# Editing a nanobody against a sigma-70 region 4 protein

The target is an RNA polymerase sigma-70 region 4 domain-containing protein from Caldisericota.

Target sequence: MKLKNSERTVIEEVFFRGKNITQISKDLKVSRSCINYRLKKGMTNLKKLIVEEIGVDNVERLIKSTIKLH

Starting nanobody: EVQLVESGGRLVRTGGSLRLSCAASGFTSSLLAMGWFRQAPGKEREVVAAILVHIGYAWHADSVKGRFTISRDNAKNTVYLQMNSLKPEDTAVYYCAASENGYIIEGRVDYWGQGTQVTVSS

The two are predicted to dock like this:
Amino acid sequence: MKLKNSERTVIEEVFFRGKNITQISKDLKVSRSCINYRLKKGMTNLKKLIVEEIGVDNVERLIKSTIKLH
Amino acid sequence: EVQLVESGGRLVRTGGSLRLSCAASGFTSSLLAMGWFRQAPGKEREVVAAILVHIGYAWHADSVKGRFTISRDNAKNTVYLQMNSLKPEDTAVYYCAASENGYIIEGRVDYWGQGTQVTVSS
């Protein structure tokens, strides 16, 4: 697994807790810029893992869902 | 087009264990995530656990972490919820959920099962 714990935490808060960047920033006491960086880096790494298994179309759906958070 | 069928809910005593199953059928190749929700009487439905079905990445809500484990069967489109050290507070209808977009959040789930009752007695 190539995801750092900090990247994983942000991805979990978004996809399974439904939090936006501001909420995550407050909950974790980390700047919004840092949360945004962790999310973008984490999604990039997750995309690489998934492309090897299921193809580009499924990854695009996942990325598209995340884009609406910004 | 996707159908989810839960099974395994029953009455158990405090401290007991139970395993729930959710079988997915139909056009399951479109699914990115599956998970379990629960709804206790008089409360809103809440997410309990989720899994990214292709890479097996599992997540558990804090209220059940260490006691519940979500898993999937690689050969089938089936996910499980192993529930250990059950408490009366775990009494709820448990719903299987699945999404094509990776979210396991109320309002973002694409497919729901009909639910299976778990009752934990003191």

All structures and binding outcomes here are computed predictions, with no assay behind them.

## Design 1: A50V + L52F + Y103H

A50V + L52F + Y103H ranks far below the starting nanobody, which remains the incumbent, or best design so far. Before the edits, A50 and L52 in CDR2 rest against target F16 and L46, respectively. Y103 in CDR3 lies against target V14, F15 and S65, hydrogen bonding to the S65 backbone. The variant cannot be placed reliably on the target, and no single edit can be blamed.

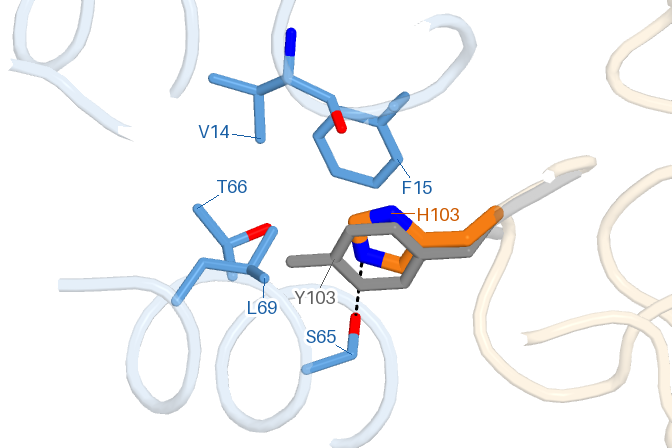
Y103H is shown near target V14, F15 and S65, with the old side chain gray, the new one orange and target residues blue. Only one of the repeated predictions is pictured each time, with dashes for its possible hydrogen bonds; the description keeps to bonds found in a majority of the models.

## Design 2: L32F + A58E + G102L

L32F + A58E + G102L is predicted to improve binding, and all three edits carry forward. In CDR3, glycine 102 only grazes the target, whereas leucine packs against target F15, L62 and T66 and makes a backbone hydrogen bond to T66. In CDR1, F32 keeps target L62 and exchanges N58 for I54 and R61. Binder position 58 in CDR2 has no stable contact either way, and binder Y103 loses its hold on target S65. Filling nonpolar space with L102 is a plausible benefit, though this design does not isolate it.

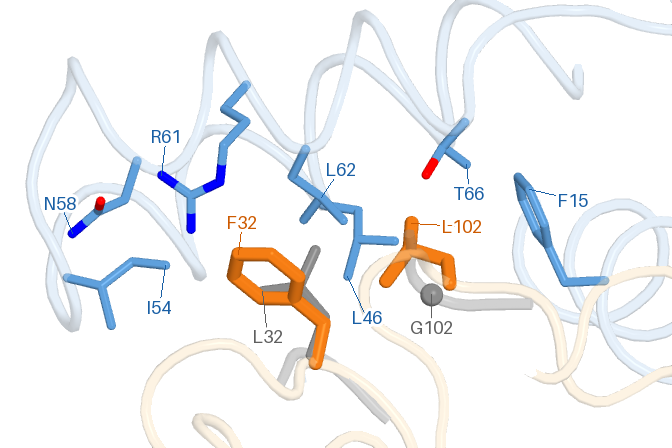
G102L and L32F appear with target F15, I54, N58, R61, L62 and T66.

## Design 3: F32H

F32H gives a better predicted binder, which becomes the incumbent. Phenylalanine touches target I54, R61 and L62, while histidine keeps only L62. The contacts alone do not explain the gain, though a smaller, more polar ring may suit a spot where nonpolar and charged target residues meet.

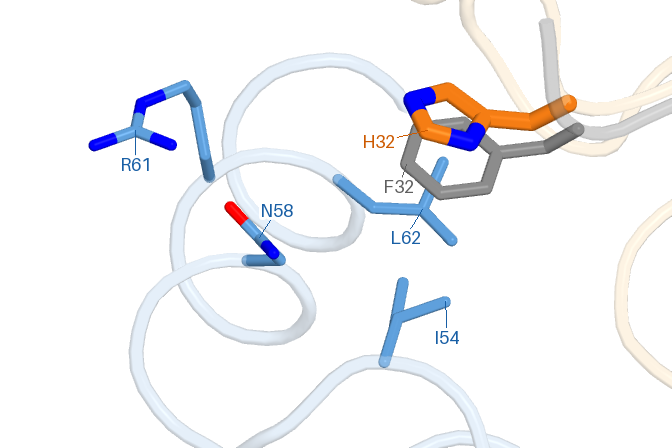
F32H is drawn beside target I54, N58, R61 and L62.

## Design 4: L52Y

With L52Y the modelled interface improves, and the edit is kept. Both side chains lie against target F16 and L46, so this CDR2 position retains its partners. Tyrosine's broad ring probably covers that hydrophobic helical surface more fully than leucine does.

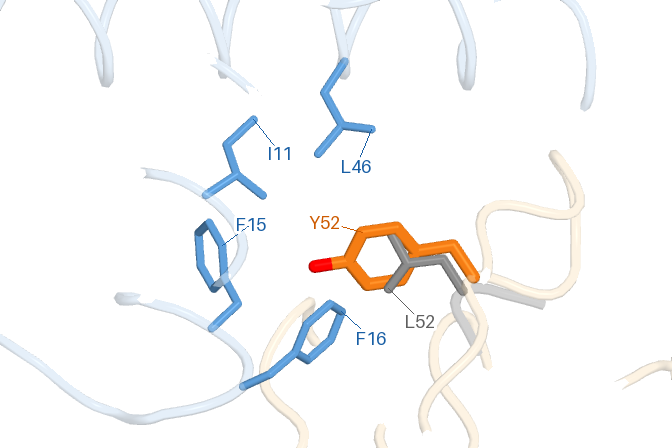
L52Y is shown with target I11, F15, F16 and L46.

## Design 5: I105V

I105V leaves predicted binding about the same, so the incumbent keeps isoleucine. This CDR3 residue touches target F16, R17 and G18. Valine, shorter by one carbon, retains F16 and G18, which suggests that reaching R17 from here adds little.

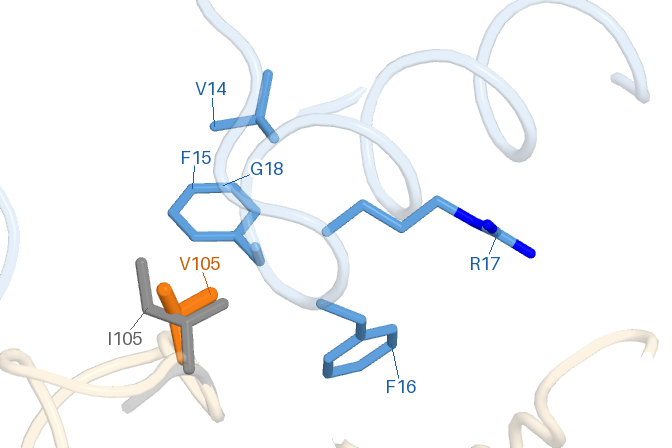
I105V appears alongside target F16, R17 and G18.

## Design 6: H32Y + Y103I + I105Q

The calculation strongly disfavors H32Y + Y103I + I105Q, and the incumbent stands. Binder Y32 adds target I54 to its L62 contact, and binder L102 gains target I50. In CDR3, I103 keeps target F15 and T66 but loses V14, while Q105 replaces nonpolar packing with hydrogen bonds to the backbone of target V14 and F15. The new bonds may not repay the lost packing and the cost of removing water from glutamine, but the edits' effects cannot be separated.

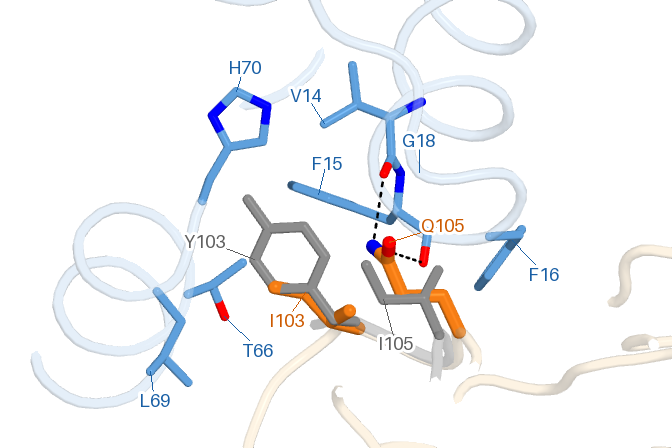
I105Q and Y103I are shown with target V14, F15, F16, G18 and T66.

## Design 7: L102I

L102I yields a far poorer predicted binder and is dropped. Leucine sits against target F15, L62 and T66, with its backbone bonded to T66, but the isoleucine variant has no dependable bound arrangement. The two residues are equal in size, so shape is the likely cause. Isoleucine branches next to the backbone, which may crowd the loop or misdirect the side chain.

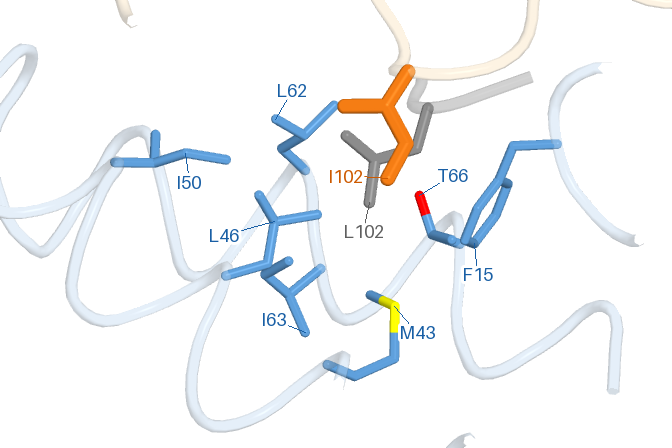
L102I is drawn among target F15, L46, I50, L62 and T66.

## Design 8: V53I

V53I ranks about level with the incumbent and is not adopted. Neither residue makes lasting contact with the target from this CDR2 position, so the extra carbon seems to have little to act on.

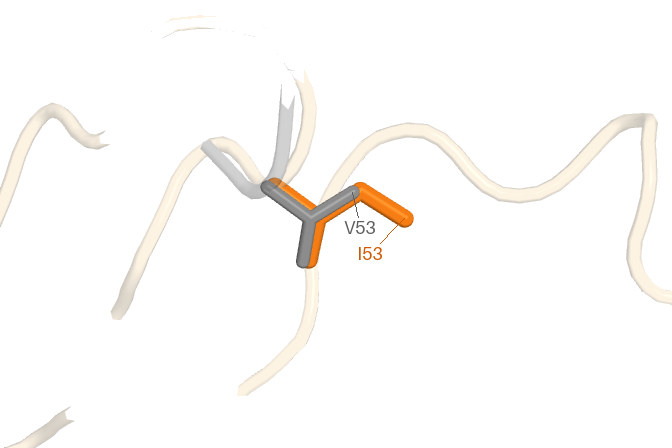
V53I is shown with no target residue near enough to draw.

## Design 9: H32F + V53I

H32F + V53I is predicted to impair binding severely, leaving the incumbent in place. Binder H32 leans on target L62, whereas the variant's placement is too uncertain to assign contacts. Since V53I alone is neutral, suspicion falls on H32F, in agreement with design 3. Phenylalanine is tolerated in design 2, so its cost may depend on other binder residues, such as Y52.

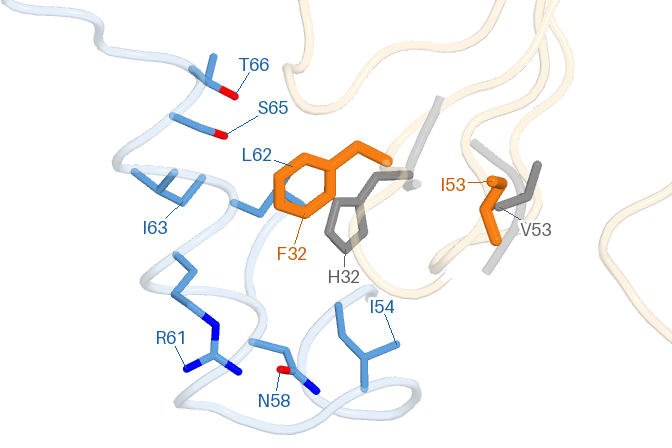
H32F and V53I are laid onto the earlier design's pose, with target I54, N58, R61 and L62 drawn.

## Design 10: I55M

The modelled interface deteriorates sharply with I55M, and the edit is rejected. In CDR2, isoleucine lies across target L49, I50 and E53. Methionine keeps L49 and I50 but reaches target L46 in place of E53. Meanwhile binder Y52 loses target L46, and binder Y57 gains target F16. The longer, flexible chain may be intruding on space that Y52 uses well.

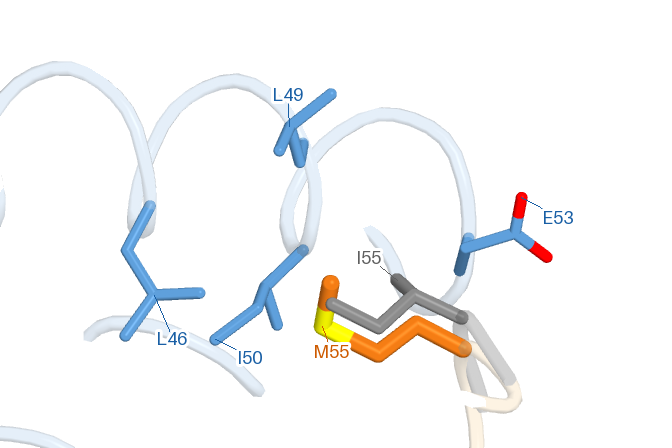
I55M appears with target L46, L49, I50 and E53.

## Design 11: I55G

I55G ranks much lower, so isoleucine stays. Removing the side chain removes its packing against target L49, I50 and E53, leaving a backbone hydrogen bond to E53. Binder L102 also stops packing against target T66, although binder Y57 gains target F16. The bond apparently cannot replace the hydrophobic cover, and glycine may loosen the loop as well.

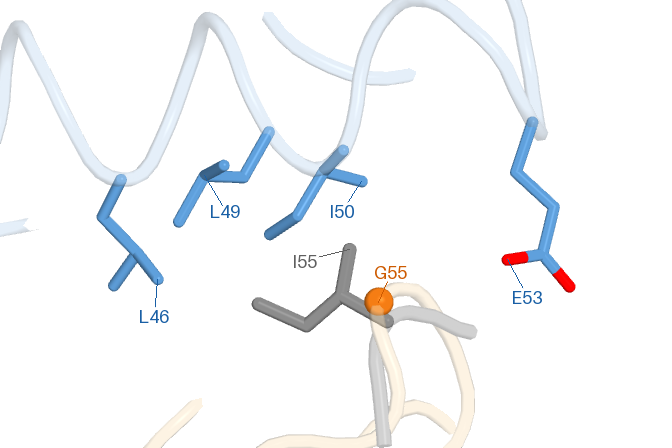
I55G is shown beside target L46, L49, I50 and E53.

## Design 12: Y52L + I105V

Y52L + I105V is disfavored by the calculation, and neither edit is kept. Binder L52 still touches target F16 and L46, while V105 again lets go of target R17. Elsewhere, binder I104 loses target F16 and binder H54 gains target E53. Because I105V alone is neutral, losing the tyrosine ring is the likelier cause, mirroring design 4.

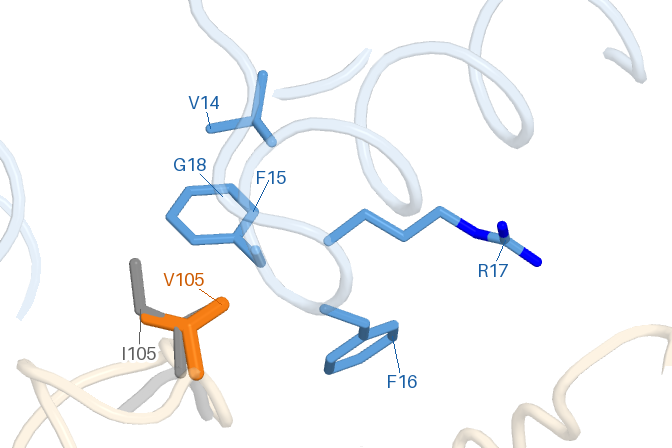
I105V is drawn near target F15, F16, R17 and G18.

## Design 13: H32L

H32L makes a much poorer predicted binder, and histidine is retained. H32 contacts target L62, but with leucine no convincing complex emerges. Leucine is the starting residue here, and in that setting it touches target N58 and L62. The intervening edits may therefore have changed what this position can accept.

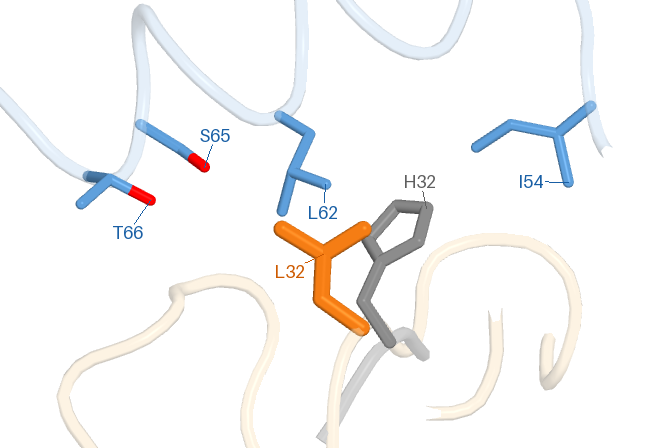
H32L is laid onto the earlier design's pose near target I54, L62, S65 and T66.

## Design 14: A50V + I105L + R108T

A50V + I105L + R108T ranks far lower and is discarded. In the incumbent, A50 meets target F16, I105 spans target F16 to G18, and R108 in CDR3 brushes target T66. The variant has no trustworthy placement to compare. A50V also appears in design 1, hinting that there is little room beside target F16, but neither design tests it alone.

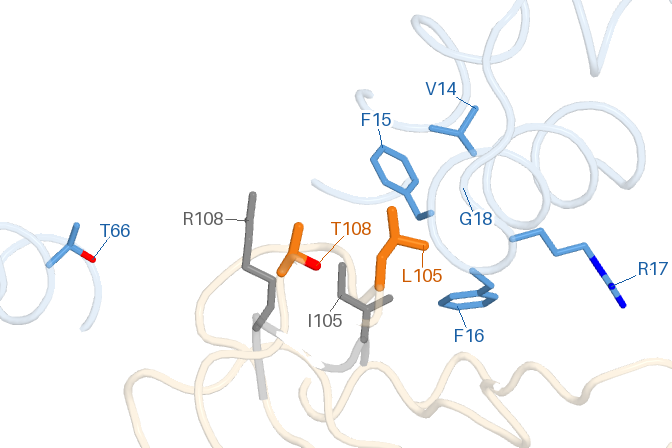
I105L and R108T appear with target F16, R17, G18 and T66.

## Design 15: I55V + E100H

I55V + E100H is predicted to impair binding, so the incumbent holds. Binder V55 keeps target L49 and I50 but no longer reaches E53. In CDR3, E100 has a backbone hydrogen bond to target S65, whereas H100 only skims target L62 and S65. Binder Y57 gains target F16, as in designs 10 and 11, again without rescuing the design. Either edit could carry the cost.

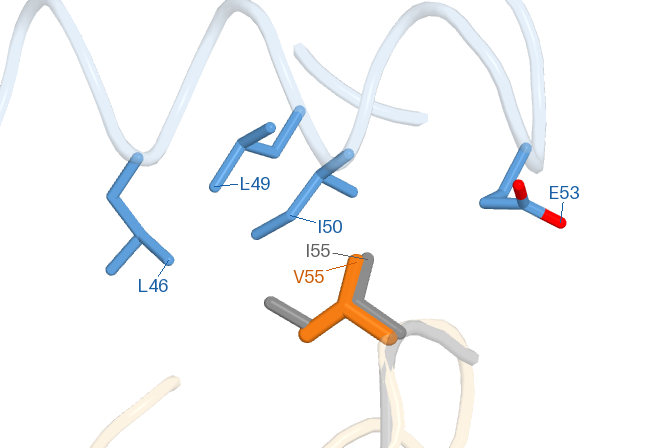
I55V is shown with target L46, L49, I50 and E53.

## Design 16: V53I + E100L

The calculation favors V53I + E100L, and both edits enter the incumbent. Binder I53 still has no stable target contact, and L100 trades the backbone hydrogen bond to target S65 for a light touch on L62 and S65. The gains appear at binder Y103, which now rests against target L69 and hydrogen bonds to target H70. With V53I neutral alone, E100L is the likelier contributor, perhaps by shifting how CDR3 sits.

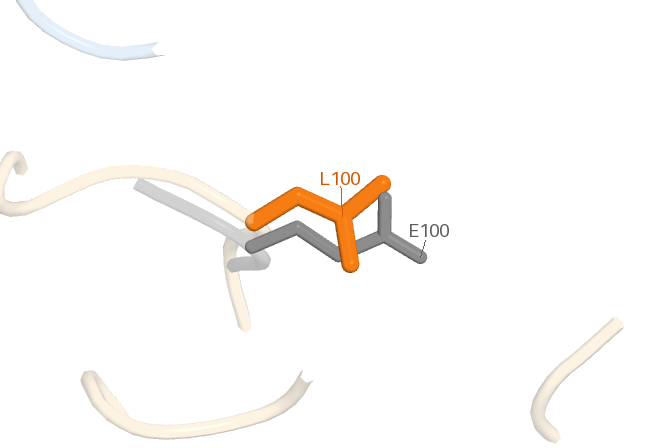
E100L is shown with no target residue within drawing distance.

## Design 17: Y52N

With Y52N the modelled interface deteriorates greatly, and tyrosine stays. Its ring covers target F16 and L46, while the asparagine variant finds no reliable position on the target. A short polar amide probably suits this hydrophobic patch poorly, consistent with leucine being workable and tyrosine ranking higher.

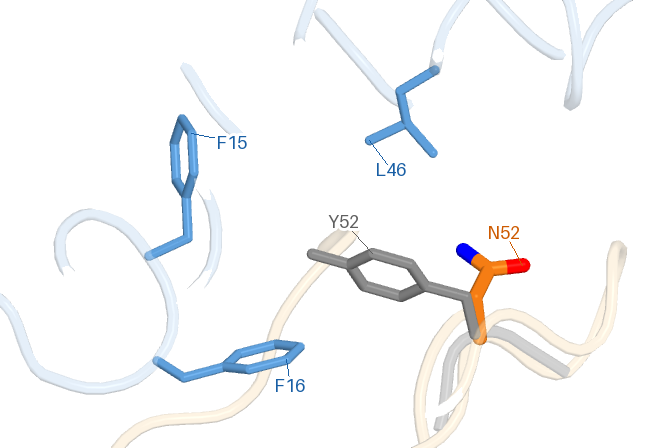
Y52N is drawn beside target F15, F16 and L46.

## The final design and what the target favors

Design 16 is the best overall and a far better predicted binder than the start. It carries L32H + L52Y + V53I + A58E + E100L + G102L, and its interface is predicted with confidence.

Final sequence: EVQLVESGGRLVRTGGSLRLSCAASGFTSSLHAMGWFRQAPGKEREVVAAIYIHIGYEWHADSVKGRFTISRDNAKNTVYLQMNSLKPEDTAVYYCAASLNLYIIEGRVDYWGQGTQVTVSS

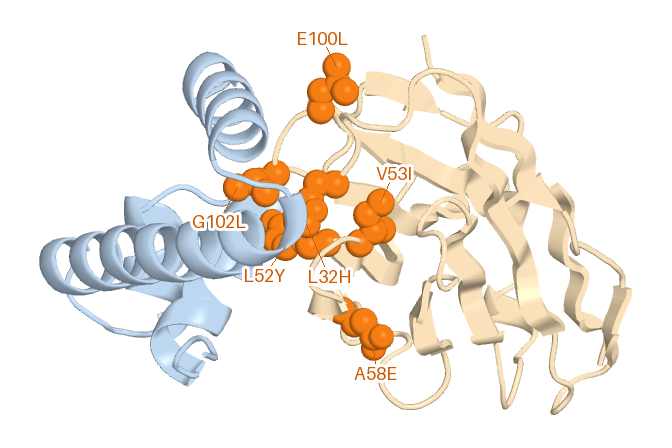
The whole final complex shows the target in pale blue, the binder in pale orange and side chains that differ from the start as orange spheres.

The predictions favor closely fitted nonpolar side chains over the target's helices. In CDR2, that means tyrosine at 52 against target F16 and L46, and isoleucine at 55 against target L49 and I50. In CDR3, it means leucine at 102 against target F15, L62 and T66. Binder Y103 extends the cover from target V14 and F15 to T66 and L69, while binder A50, W59, I104 and I105 gather around target F16. Valine also serves at 105. In CDR1, histidine is preferred at 32, where it finally touches target I50 and L62.

Polar contacts accompany this core in the model. Binder Y57 hydrogen bonds to target R8 and E12, binder Y103 to target H70, and binder R108 to the backbone of target L69. Binder I104 pairs backbone to backbone with target F15, and framework K76 forms a salt bridge with target E53. Their individual worth is untested, and leucine at binder position 100 seems to help indirectly.

The predictions argue against asparagine at binder position 52, methionine or glycine at 55, isoleucine at 102, and a return to leucine or phenylalanine at 32. Enlarging A50 or replacing Y103 also looks risky, though that evidence comes only from combined edits. Throughout, the calculation favors side chains of matching length and branching, and a new hydrogen bond is no assurance that lost packing is repaid.